A nanobody against Arabidopsis LPXK

The surface covered by the nanobody combined loops, a short stretch of strand and a partly hydrophobic helical face. It belonged to the probable mitochondrial tetraacyldisaccharide 4'-kinase (LPXK) of Arabidopsis thaliana. Nothing here was measured; every structure and outcome was predicted.

Target sequence: IASSLYGVALQIRRSLYRYSLLQKHRLPVPVISVGNLSWGGNGKTPMVEYISQFLVDSGLTPLILTRGYAGGDEVKMLERHLRGGPVKIGVGANRAATAALFLDKYGCVDSSSLRSFFDLHERAQVWTISEKIGCIILDDGMQHWSLSRDLEIVMLNGLNPWGNGHLMPHGPLREPLLALERADVAVVHHVDLITKQSLRDIENMIQGFKKSIPIFYSKMVPKYLFDVKNARSHVALEALRCASVLCVSAIGSADAFVKSIEMTGAHYVDRLDFSDHHLFEAEDVETMSRRAKGLEHKSNCKPIIVVTEKDYDRDPEILKCLDSYTVLVLCSELQITPILETDVDSFNYTLMKALAAKFYVSS

Starting nanobody (VHH): QVQLVESGGGVVQPGRSLRLSCAASGFTFLEYAMAWYRQAPGKQRELVAFISETGKRTNYADSVKGRFTISRDNSKNTMYLQMNSLKPEDTAVYYCARVKIYETSGKWRRFDYWGQGTQVTVSS

Here is the predicted structure of the unmutated complex.
């Protein structure tokens, strides 16, 4: 019953916007939305980071907008990764008001400069990064209709794209699958962890709602680890080869995390899964110690405890209390995985083309 | 309508403790960062403490670090300020404030609603 009431509320909102009874705010810079249809494990935050870095490398200063609730730990990871660069991260409940206030404070790149930037002959020579905001990225933006966007990217978890097919709270869907009609681009995440048949089924479902939608593919690529007691440390992935590992996570994609550790060549892998967004407490640290001791007995070697970046960034200090064991944080990057050799170039081109279109249409 | 109601103020001797509460209503409390401000007679308001939506980001004025602790209970829509080792210079009206927006770097915050304040007086 609650899912049906939620579905009716979504339909009413859709109708209000369709019939122009609610208005969208338009912003003077390009707006990219990164969102999802279901909770958990779909690669949204890594994609926000990917796009942010792409824009910085291209000479534009991005502003990431988020609400902070439940996503504050993912914002901490973005902040840690993007530290020292020009990216601005604004938090506020009202995305339109937040955008307006940040644009007022920092300024925005004017449209003639943006038009010149998007001229292909001039791109390669833009090395000076302006403090003025050149693009806005809406973190988790699909359900926030009050801002006009120039590109709607929808992330889908390849391991579980639809859940049980039901809206919250009965299932994990935040909107009906028909909402794919609003997407300009779909990205199937964790493509390396699913079969070709499963991928084809996902593609067919997406195209059933929007026939011509571009579909791209992504995965998380483990790169290194660091010790929770020294965040500047870099430990090669080879440290996990032939090791006994206890995987600890409180994320929506725990299975993907464990599979990533198994692929490093660890000899014995055990797991301790908490609910998504769980904040570790002293009791949880004791549970981790007990589980690790049990694994030590079984394997006759001292296990390494591995956590995700998301879990580390929620509370970096609590994990330091595990004095008896090495605790490492797995650091991964999102990679656009080519099904065709040109898929990476095609995705980046799609980003630039959508951003450019805002300024050539309004000429 | 947004309402922020402070309580827990009073007159105490130096070295003692007080706990301030801020009851919030009229908005979705867990979606907003919150702060405590104070204003002593003849002085400008100063930020005392800041707490993020989840409670995991906190900041304190240098004058209160180690003595004051900000916390929140999102299930009760309430923010708290535990004030230990109170000094006469802590005498002020303390205001609960809602954060409209902030930058994660800490460079910039903006507030949109304040409570009416609660008086804290520290004197022998």
């Amino acid at each position: 019953i609650a899912s049906s009431l939620y579905g009716v509320a979504l339909q009413i909102r859709r109708s209000l916007y369709r019939y122009s009874l609610l208005q969208k705010h338009r912003l003077p810079v390009p707006v990219i939305s990164v969102g999802n249809l279901s909770w958990g494990g779909n690669g949204k935050t890594p994609m926000v980071e990917y796009i942010s870095q792409f824009l910085v490398d291209s000479g534009l200063t991005p502003l990431i907008l988020t609400r902070g609730y439940a996503g504050g730990d993912e914002v901490k990871m973005l902040e840690r990764h993007l530290r020292g660069g020009p990216v601005k991260i604004g938090v506020g409940a009202n995305r339109a008001a937040t955008a307006a206030l940040f644009l007022d404070k920092y300024g925005c790149v004017d449209s003639s400069s943006l038009r010149s930037f998007f001229d292909l002959h001039e791109r390669a020579q833009v090395w000076t990064i302006s403090e003025k905001i050149g693009c806005i990225i809406l973190d988790d933006g699909m359900q926030h209709w009050s801002l006009s966007r120039d590109l709607e990217i929808v992330m889908l978890n390849g391991l579980n794209p639809w859940g049980n097919g039901h809206l919250m709270p009965h299932g994990p869907l935040r909107e009906p699958l028909l909402a794919l009609e609003r997407a300009d681009v779909a990205v199937v995440h964790h493509v390396d962890l699913i079969t070709k048949q499963s991928l084809r089924d996902i593609e067919n479902m997406i195209q059933g709602f929007k026939k011509s939608i571009p579909i791209f593919y992504s995965k998380m690529v483990p790169k290194y680890l660091f010790d929770v007691k020294n965040a500047r440390s870099h430990v090669a992935l080879e440290a996990l080869r032939c090791a006994s590992v206890l995987c600890v996570s409180a994320i929506g994609s725990a299975d993907a995390f464990v599979k990533s550790i198994e692929m490093t060549g660890a000899h014995y892998v055990d797991r301790l899964d908490f609910s998504d967004h769980h904040l570790f407490e002293a009791e949880d640290v004791e549970t981790m110690s007990r589980r690790a001791k049990g694994l030590e007995h079984k394997s006759n070697c001292k296990p390494i405890i591995v956590v995700t970046e998301k879990d580390y960034d929620r509370d970096p200090e609590i994990l330091k209390c595990l004095d008896s064991y090495t605790v490492l944080v797995l650091c991964s990057e999102l990679q656009i995985t080519p099904i065709l050799e040109t898929d990476v170039d095609s995705f980046n081109y799609t980003l630039m083309k959508a951003l450019a279109a805002k300024f050539y249409v309004s000429s | 309508q947004v309402q922020l109601v402070e309580s827990g103020g009073g007159v105490v001797q130096p070295g003692r403790s007080l706990r301030l509460s801020c009851a919030a209503s009229g908005f979705t409390f867990l979606e907003y960062a919150m702060a405590w401000y104070r204003q002593a007679p003849g002085k400008q308001r100063e930020l005392v403490a800041f707490i993020s939506e989840t409670g995991k980001r906190t900041n304190y004025a240098d004058s209160v670090k180690g003595r004051f602790t900000i916390s929140r209970d999102n299930s009760k829509n309430t923010m708290y300020l535990q004030m230990n080792s109170l000094k006469p210079e802590d005498t002020a009206v303390y205001y609960c404030a809602r954060v409209k927006i902030y930058e994660t770097s800490g460079k910039w915050r903006r507030f949109d609603y304040w409570g009416q304040g609660t008086q804290v007086t520290v004197s022998s």

Residues were numbered sequentially along each chain, without an antibody numbering scheme. The binder's CDR1 and CDR2 loops met the target loop Arg67 to Tyr69. Its CDR3 made backbone hydrogen bonds to the target strand at Ile89 and Val91, and covered the helical face from Thr98 to Tyr106.

Trial 1. Glu53Asp shortened an acidic CDR2 side chain that rested on target Gly68 and Tyr69. Relative to the starting design, the change was computed to be strongly unfavorable. The binder could no longer be placed reliably, leaving no contacts to explain the cost of one methylene group.

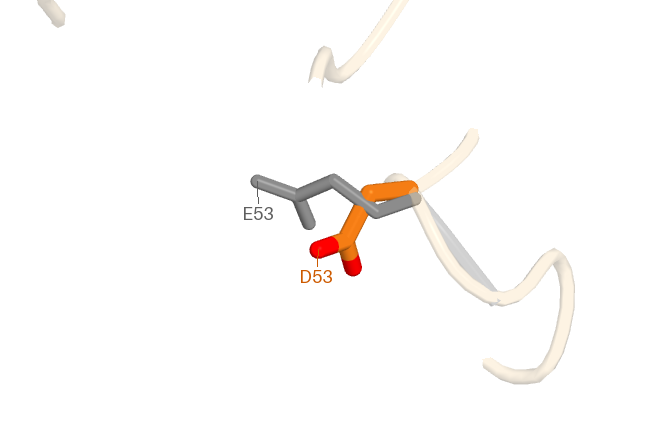
Glu53Asp, with the old side chain gray and the new one orange; target residues, blue in close-ups, are too distant to be drawn here. In every panel, a dashed line is a polar contact in that particular model; the discussion ignores those that don't recur across predictions.

Trial 2. Lys100Val replaced a long, charged CDR3 residue lying against target Leu101. The computed effect was neutral, and the starting design remained the running best. Valine only grazed target Val91 to Ala93. Binder Ser52 gained a hydrogen bond to target Asp73, but binder Glu53 came near the same negative charge, so gains and losses may have cancelled.

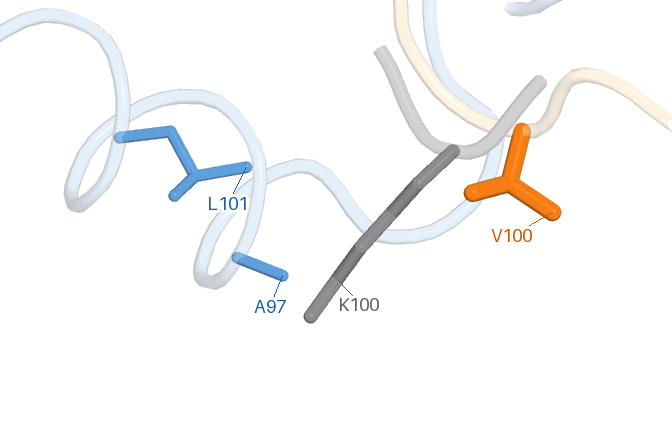
Lys100Val beside target Ala97 and Leu101.

Trial 3. Glu53Met substituted a flexible, uncharged side chain for the glutamate on target Gly68 and Tyr69. This was computed to be unfavorable. The binder adopted a different pose, with its Met53 against target Pro338, Ile339 and Leu340, suggesting that glutamate helped to specify the original site.

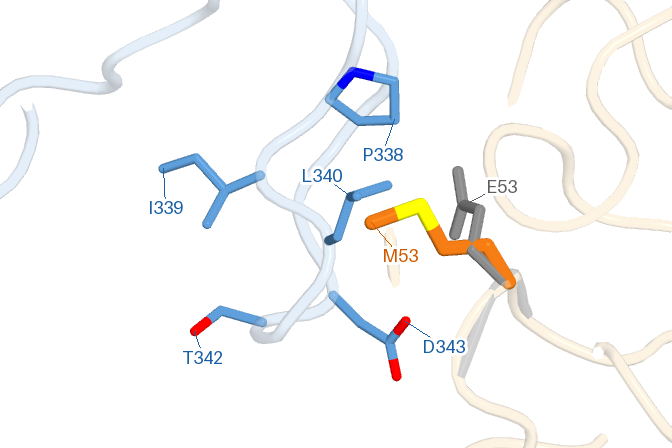
Glu53Met, with the old binder overlaid on the new pose, near target Pro338, Ile339 and Leu340.

Trial 4. Trp108Tyr exchanged aromatic residues where CDR3 covered target Leu101, Phe102 and Lys105. Computed to be favorable, this variant became the running best. Tyrosine kept those contacts and added a hydrogen bond to the backbone of target Leu101, while binder Lys56 gained a backbone hydrogen bond to target Lys76. A ring bearing a hydroxyl probably suited a helix offering both nonpolar surface and a polar backbone group.

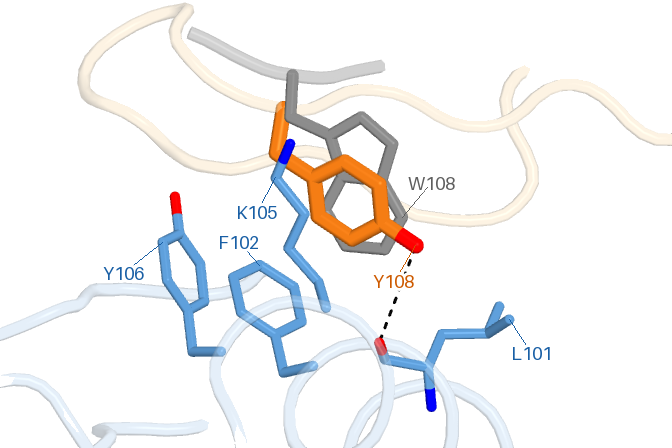
Trp108Tyr against target Leu101, Phe102, Lys105 and Tyr106.

Trial 5. Glu53Ile and Tyr102Leu were made together. The binder's glutamate had touched target Gly68, and its tyrosine had lain on target Val91, with a hydrogen bond joining their backbones. The pair was computed to be highly unfavorable. No dependable pose emerged, and the cost could not be assigned to either change.

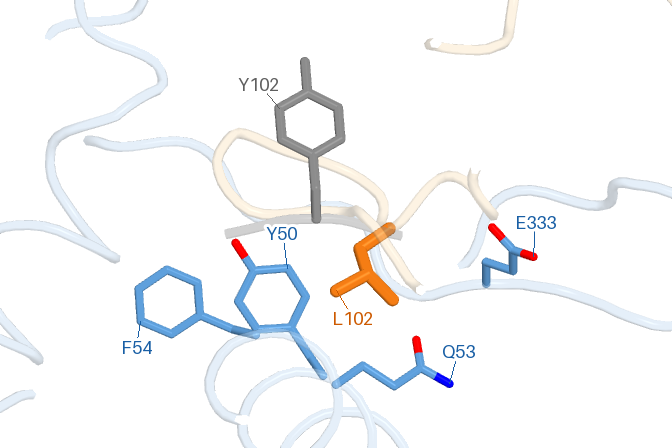
Tyr102Leu in an overlay of the binders, with target Tyr50, Gln53, Phe54 and Glu333.

Trial 6. Glu53Met was tried again, now in the Tyr108 binder, where the glutamate contacted target Gly68. Here it was computed to be very unfavorable, and the binder's placement was uncertain. Roughly matching glutamate's length was apparently not enough.

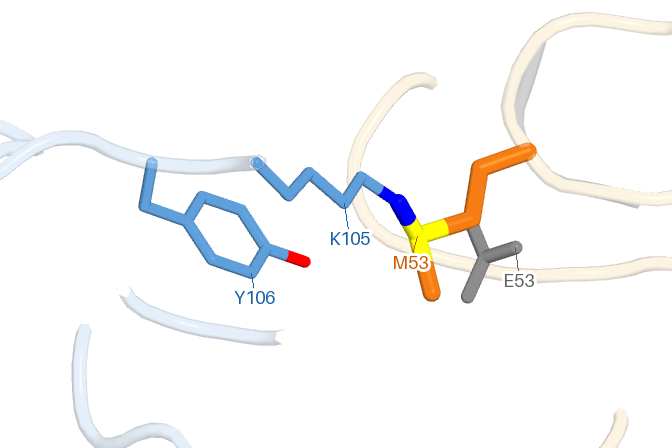
Glu53Met in an overlay of the binders, with target Lys105 and Tyr106.

Trial 7. Glu103Gln removed the charge from a CDR3 residue that touched target Lys88, Phe102 and Tyr106 and hydrogen-bonded to the last. The result was computed to be strongly unfavorable, with no reliable pose. Because glutamine has nearly the same shape, the carboxylate probably mattered, perhaps as a better acceptor for the tyrosine hydroxyl.

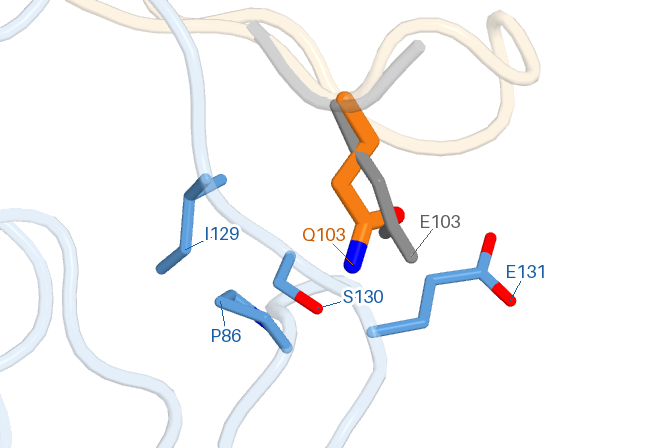
Glu103Gln, binders superimposed, with target Pro86, Ile129, Ser130 and Glu131.

Trial 8. Leu30Gln introduced a polar residue where CDR1 leaned on target Tyr69. It was computed to make little difference and was not kept. Glutamine lay on the same ring, suggesting that this contact did not require a purely hydrophobic partner. Elsewhere, binder Glu31 gained packing against target Arg67, while binder Tyr108 lost its packing against target Leu101.

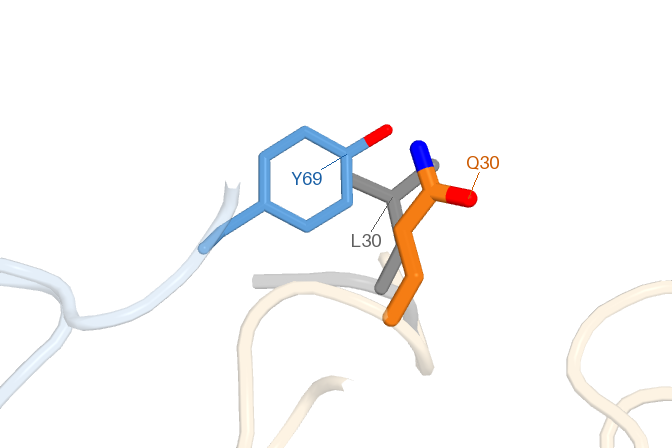
Leu30Gln next to target Tyr69.

Trial 9. Lys56Asp reversed a CDR2 charge at the backbone hydrogen bond to target Lys76, and Tyr102Trp enlarged the ring on target Val91. Together they were computed to be favorable, and both entered the running best. Binder Asp56 lay against target Lys76, while Trp102 preserved the packing and backbone pairing with target Val91. An acid beside a lysine or a broader ring over a valine could each have helped, but neither was tested alone.

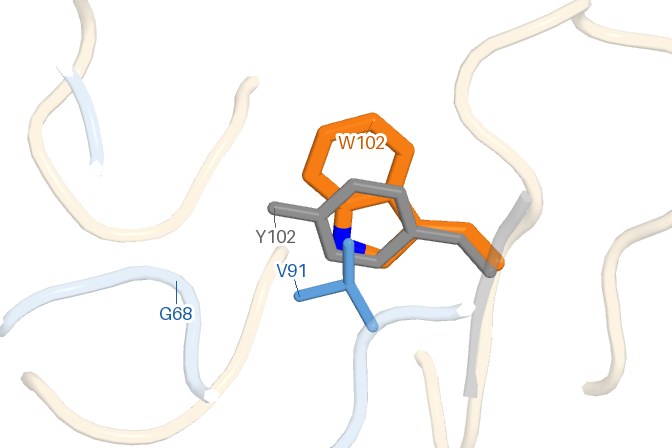
Tyr102Trp with target Gly68 and Val91.

Trial 10. Arg110Leu replaced a CDR3 arginine that merely brushed target Leu101. The change was computed to be unfavorable. The new leucine did settle against target Leu101, but binder Asp56 lost contact with target Lys76, a distant loss that may have outweighed the local gain.

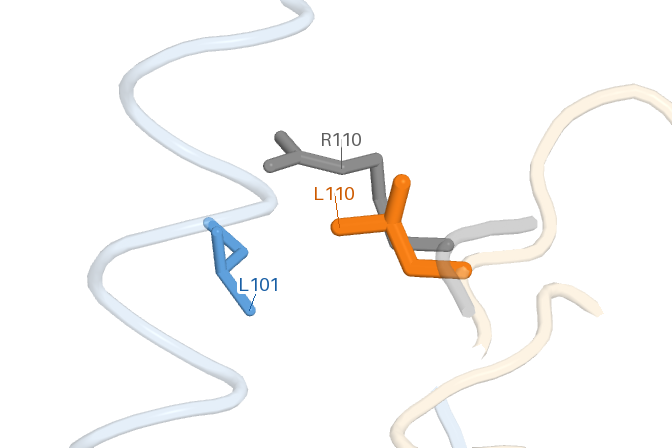
Arg110Leu beside target Leu101.

Trial 11. Thr104Asn altered a CDR3 residue that touched target Glu79 and Ile89 and paired with the Ile89 backbone. It was computed to be highly unfavorable, and no trustworthy pose remained. Threonine favors extended backbone conformations more than asparagine does, which may have supported the pairing with the target strand.

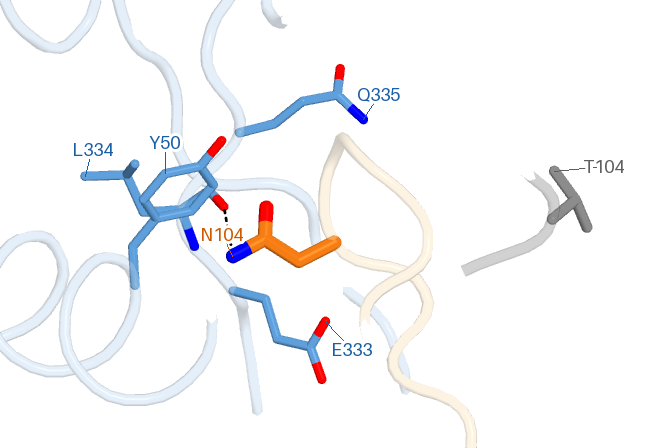
Thr104Asn, binders superimposed, with target Tyr50, Glu333, Leu334 and Gln335.

Trial 12. Arg110Val put a small, branched side chain in place of the arginine skimming target Leu101. This change was computed to be favorable and joined the running best. Valine packed against target Leu101, as leucine had, so that contact did not explain the difference. Its smaller size may have let it fit without disturbing the rest of the interface.

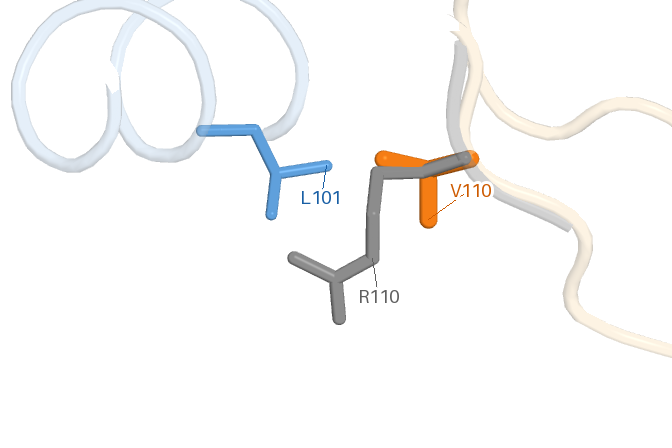
Arg110Val beside target Leu101.

Trial 13. Thr54Gly and Arg57Trp both changed CDR2, where the threonine scarcely reached target Gly68 and the arginine formed a salt bridge with target Glu79. The combination was computed to be slightly favorable and was carried forward. Glycine made only glancing contact with target Gly68 and Tyr69, while tryptophan spread over target Val75, Lys76 and Glu79. That packing may have offset the lost salt bridge, although glycine's flexibility could also have contributed.

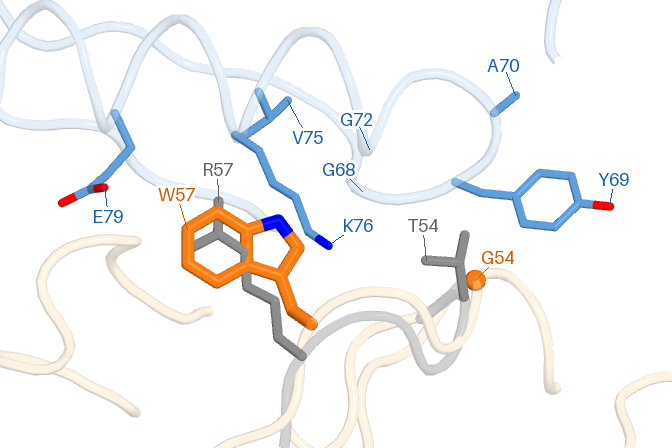
Arg57Trp and Thr54Gly with target residues including Gly68, Tyr69, Val75, Lys76 and Glu79.

Trial 14. Glu53Tyr and Val110Met enlarged two binder residues, the first resting on target Gly68 and Tyr69, the second by now only grazing target Leu101. The outcome was computed to be strongly unfavorable. Tyrosine contacted target Arg67, Gly68 and Val91 and hydrogen-bonded to the Arg67 backbone, and methionine reached target Leu101. However, binder Leu30 left target Tyr69, binder Thr104 left target Glu79, and binder Tyr108 lost its hydrogen bond. The new contacts seemingly came at the expense of more useful ones.

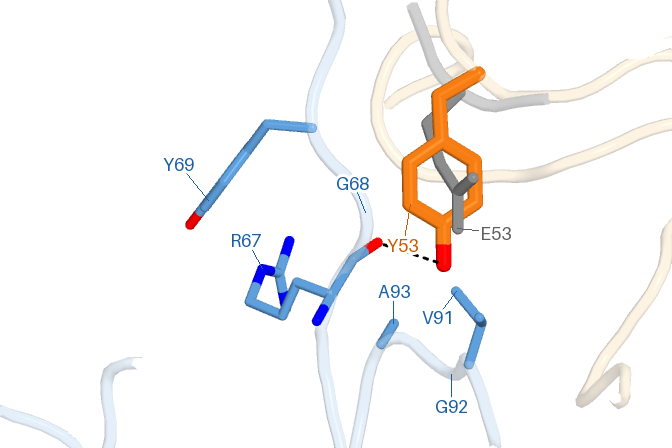
Glu53Tyr among target Arg67 to Tyr69 and Val91 to Ala93.

Trial 15. Glu53Asp, at the contact with target Gly68 and Tyr69, was combined with Thr104Trp, at the contact with target Glu79 and Ile89. The two were computed to be unfavorable. Aspartate retained the loop contacts, and tryptophan kept the backbone pairing while also reaching target Val75 and Val91. Yet binder Trp57 lost target Val75 and Lys76, and binder Glu31 lost its salt bridge to target Arg67. The tryptophans at 57 and 104 may have competed for space, though Glu53Asp had also fared poorly alone.

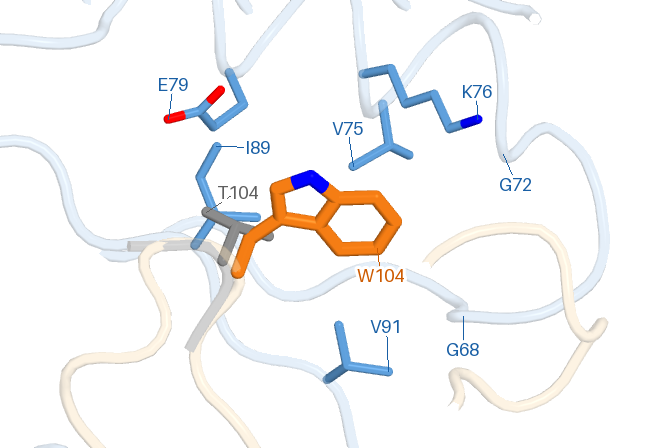
Thr104Trp with target residues including Val75, Glu79, Ile89 and Val91.

Trial 16. Glu103Gly removed the side chain that met target Phe102 and Tyr106, while Thr104Tyr enlarged its neighbor on target Glu79 and Ile89. This pair was computed to be very unfavorable, and the binder had no well-defined position. Loss of the carboxylate was a plausible cause, given trial 7, but the tyrosine's share was unknown.

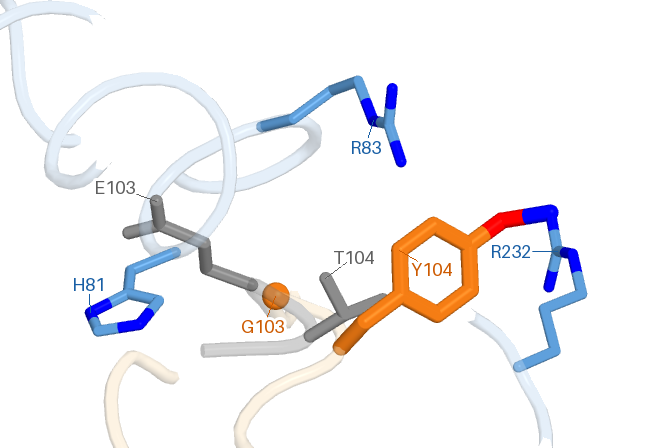
Thr104Tyr and Glu103Gly, binders superimposed, with target His81, Arg83 and Arg232.

The best design overall came from trial 13 and carried Thr54Gly, Lys56Asp, Arg57Trp, Tyr102Trp, Trp108Tyr and Arg110Val. It was computed to be far more favorable than the start, with a confidently predicted interface.

Final sequence: QVQLVESGGGVVQPGRSLRLSCAASGFTFLEYAMAWYRQAPGKQRELVAFISEGGDWTNYADSVKGRFTISRDNSKNTMYLQMNSLKPEDTAVYYCARVKIWETSGKYRVFDYWGQGTQVTVSS

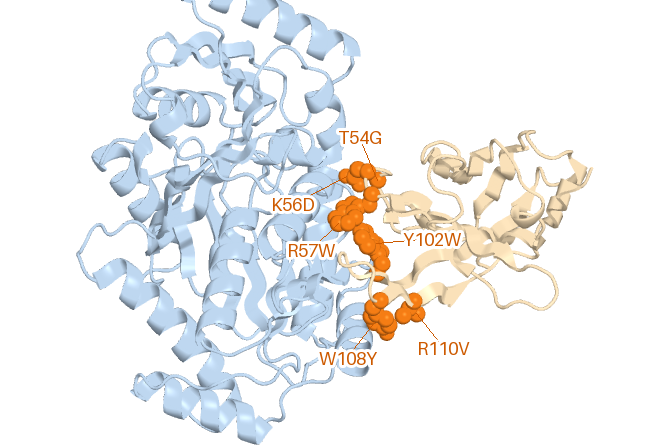
The whole final complex, with the target pale blue, the binder pale orange and side chains differing from the start as orange spheres.

The predictions favored a binder whose CDR3 engaged both strand and helix. Along the strand, they favored an aromatic residue at binder position 102 and threonine at 104, paired through their backbones with target Val91 and Ile89. On the helix, they favored hydrophobic packing from binder Ile101, a carboxylate at 103 for target Tyr106, and tyrosine at 108 for target Leu101, Phe102 and Lys105. At the edge, binder position 110 did better with valine than with arginine or leucine.

In the binder's other loops, the predictions favored keeping Glu53 against target Gly68 and Tyr69, and the best design retained the salt bridge from Glu31 to target Arg67. Binder Asp56 and Trp57 suited the surface around target Lys76, though each arrived with another change, and position 30 accepted leucine or glutamine. The predictions argued against replacing binder Glu53, Glu103 or Thr104, even with similar residues, and against added bulk that displaced existing contacts.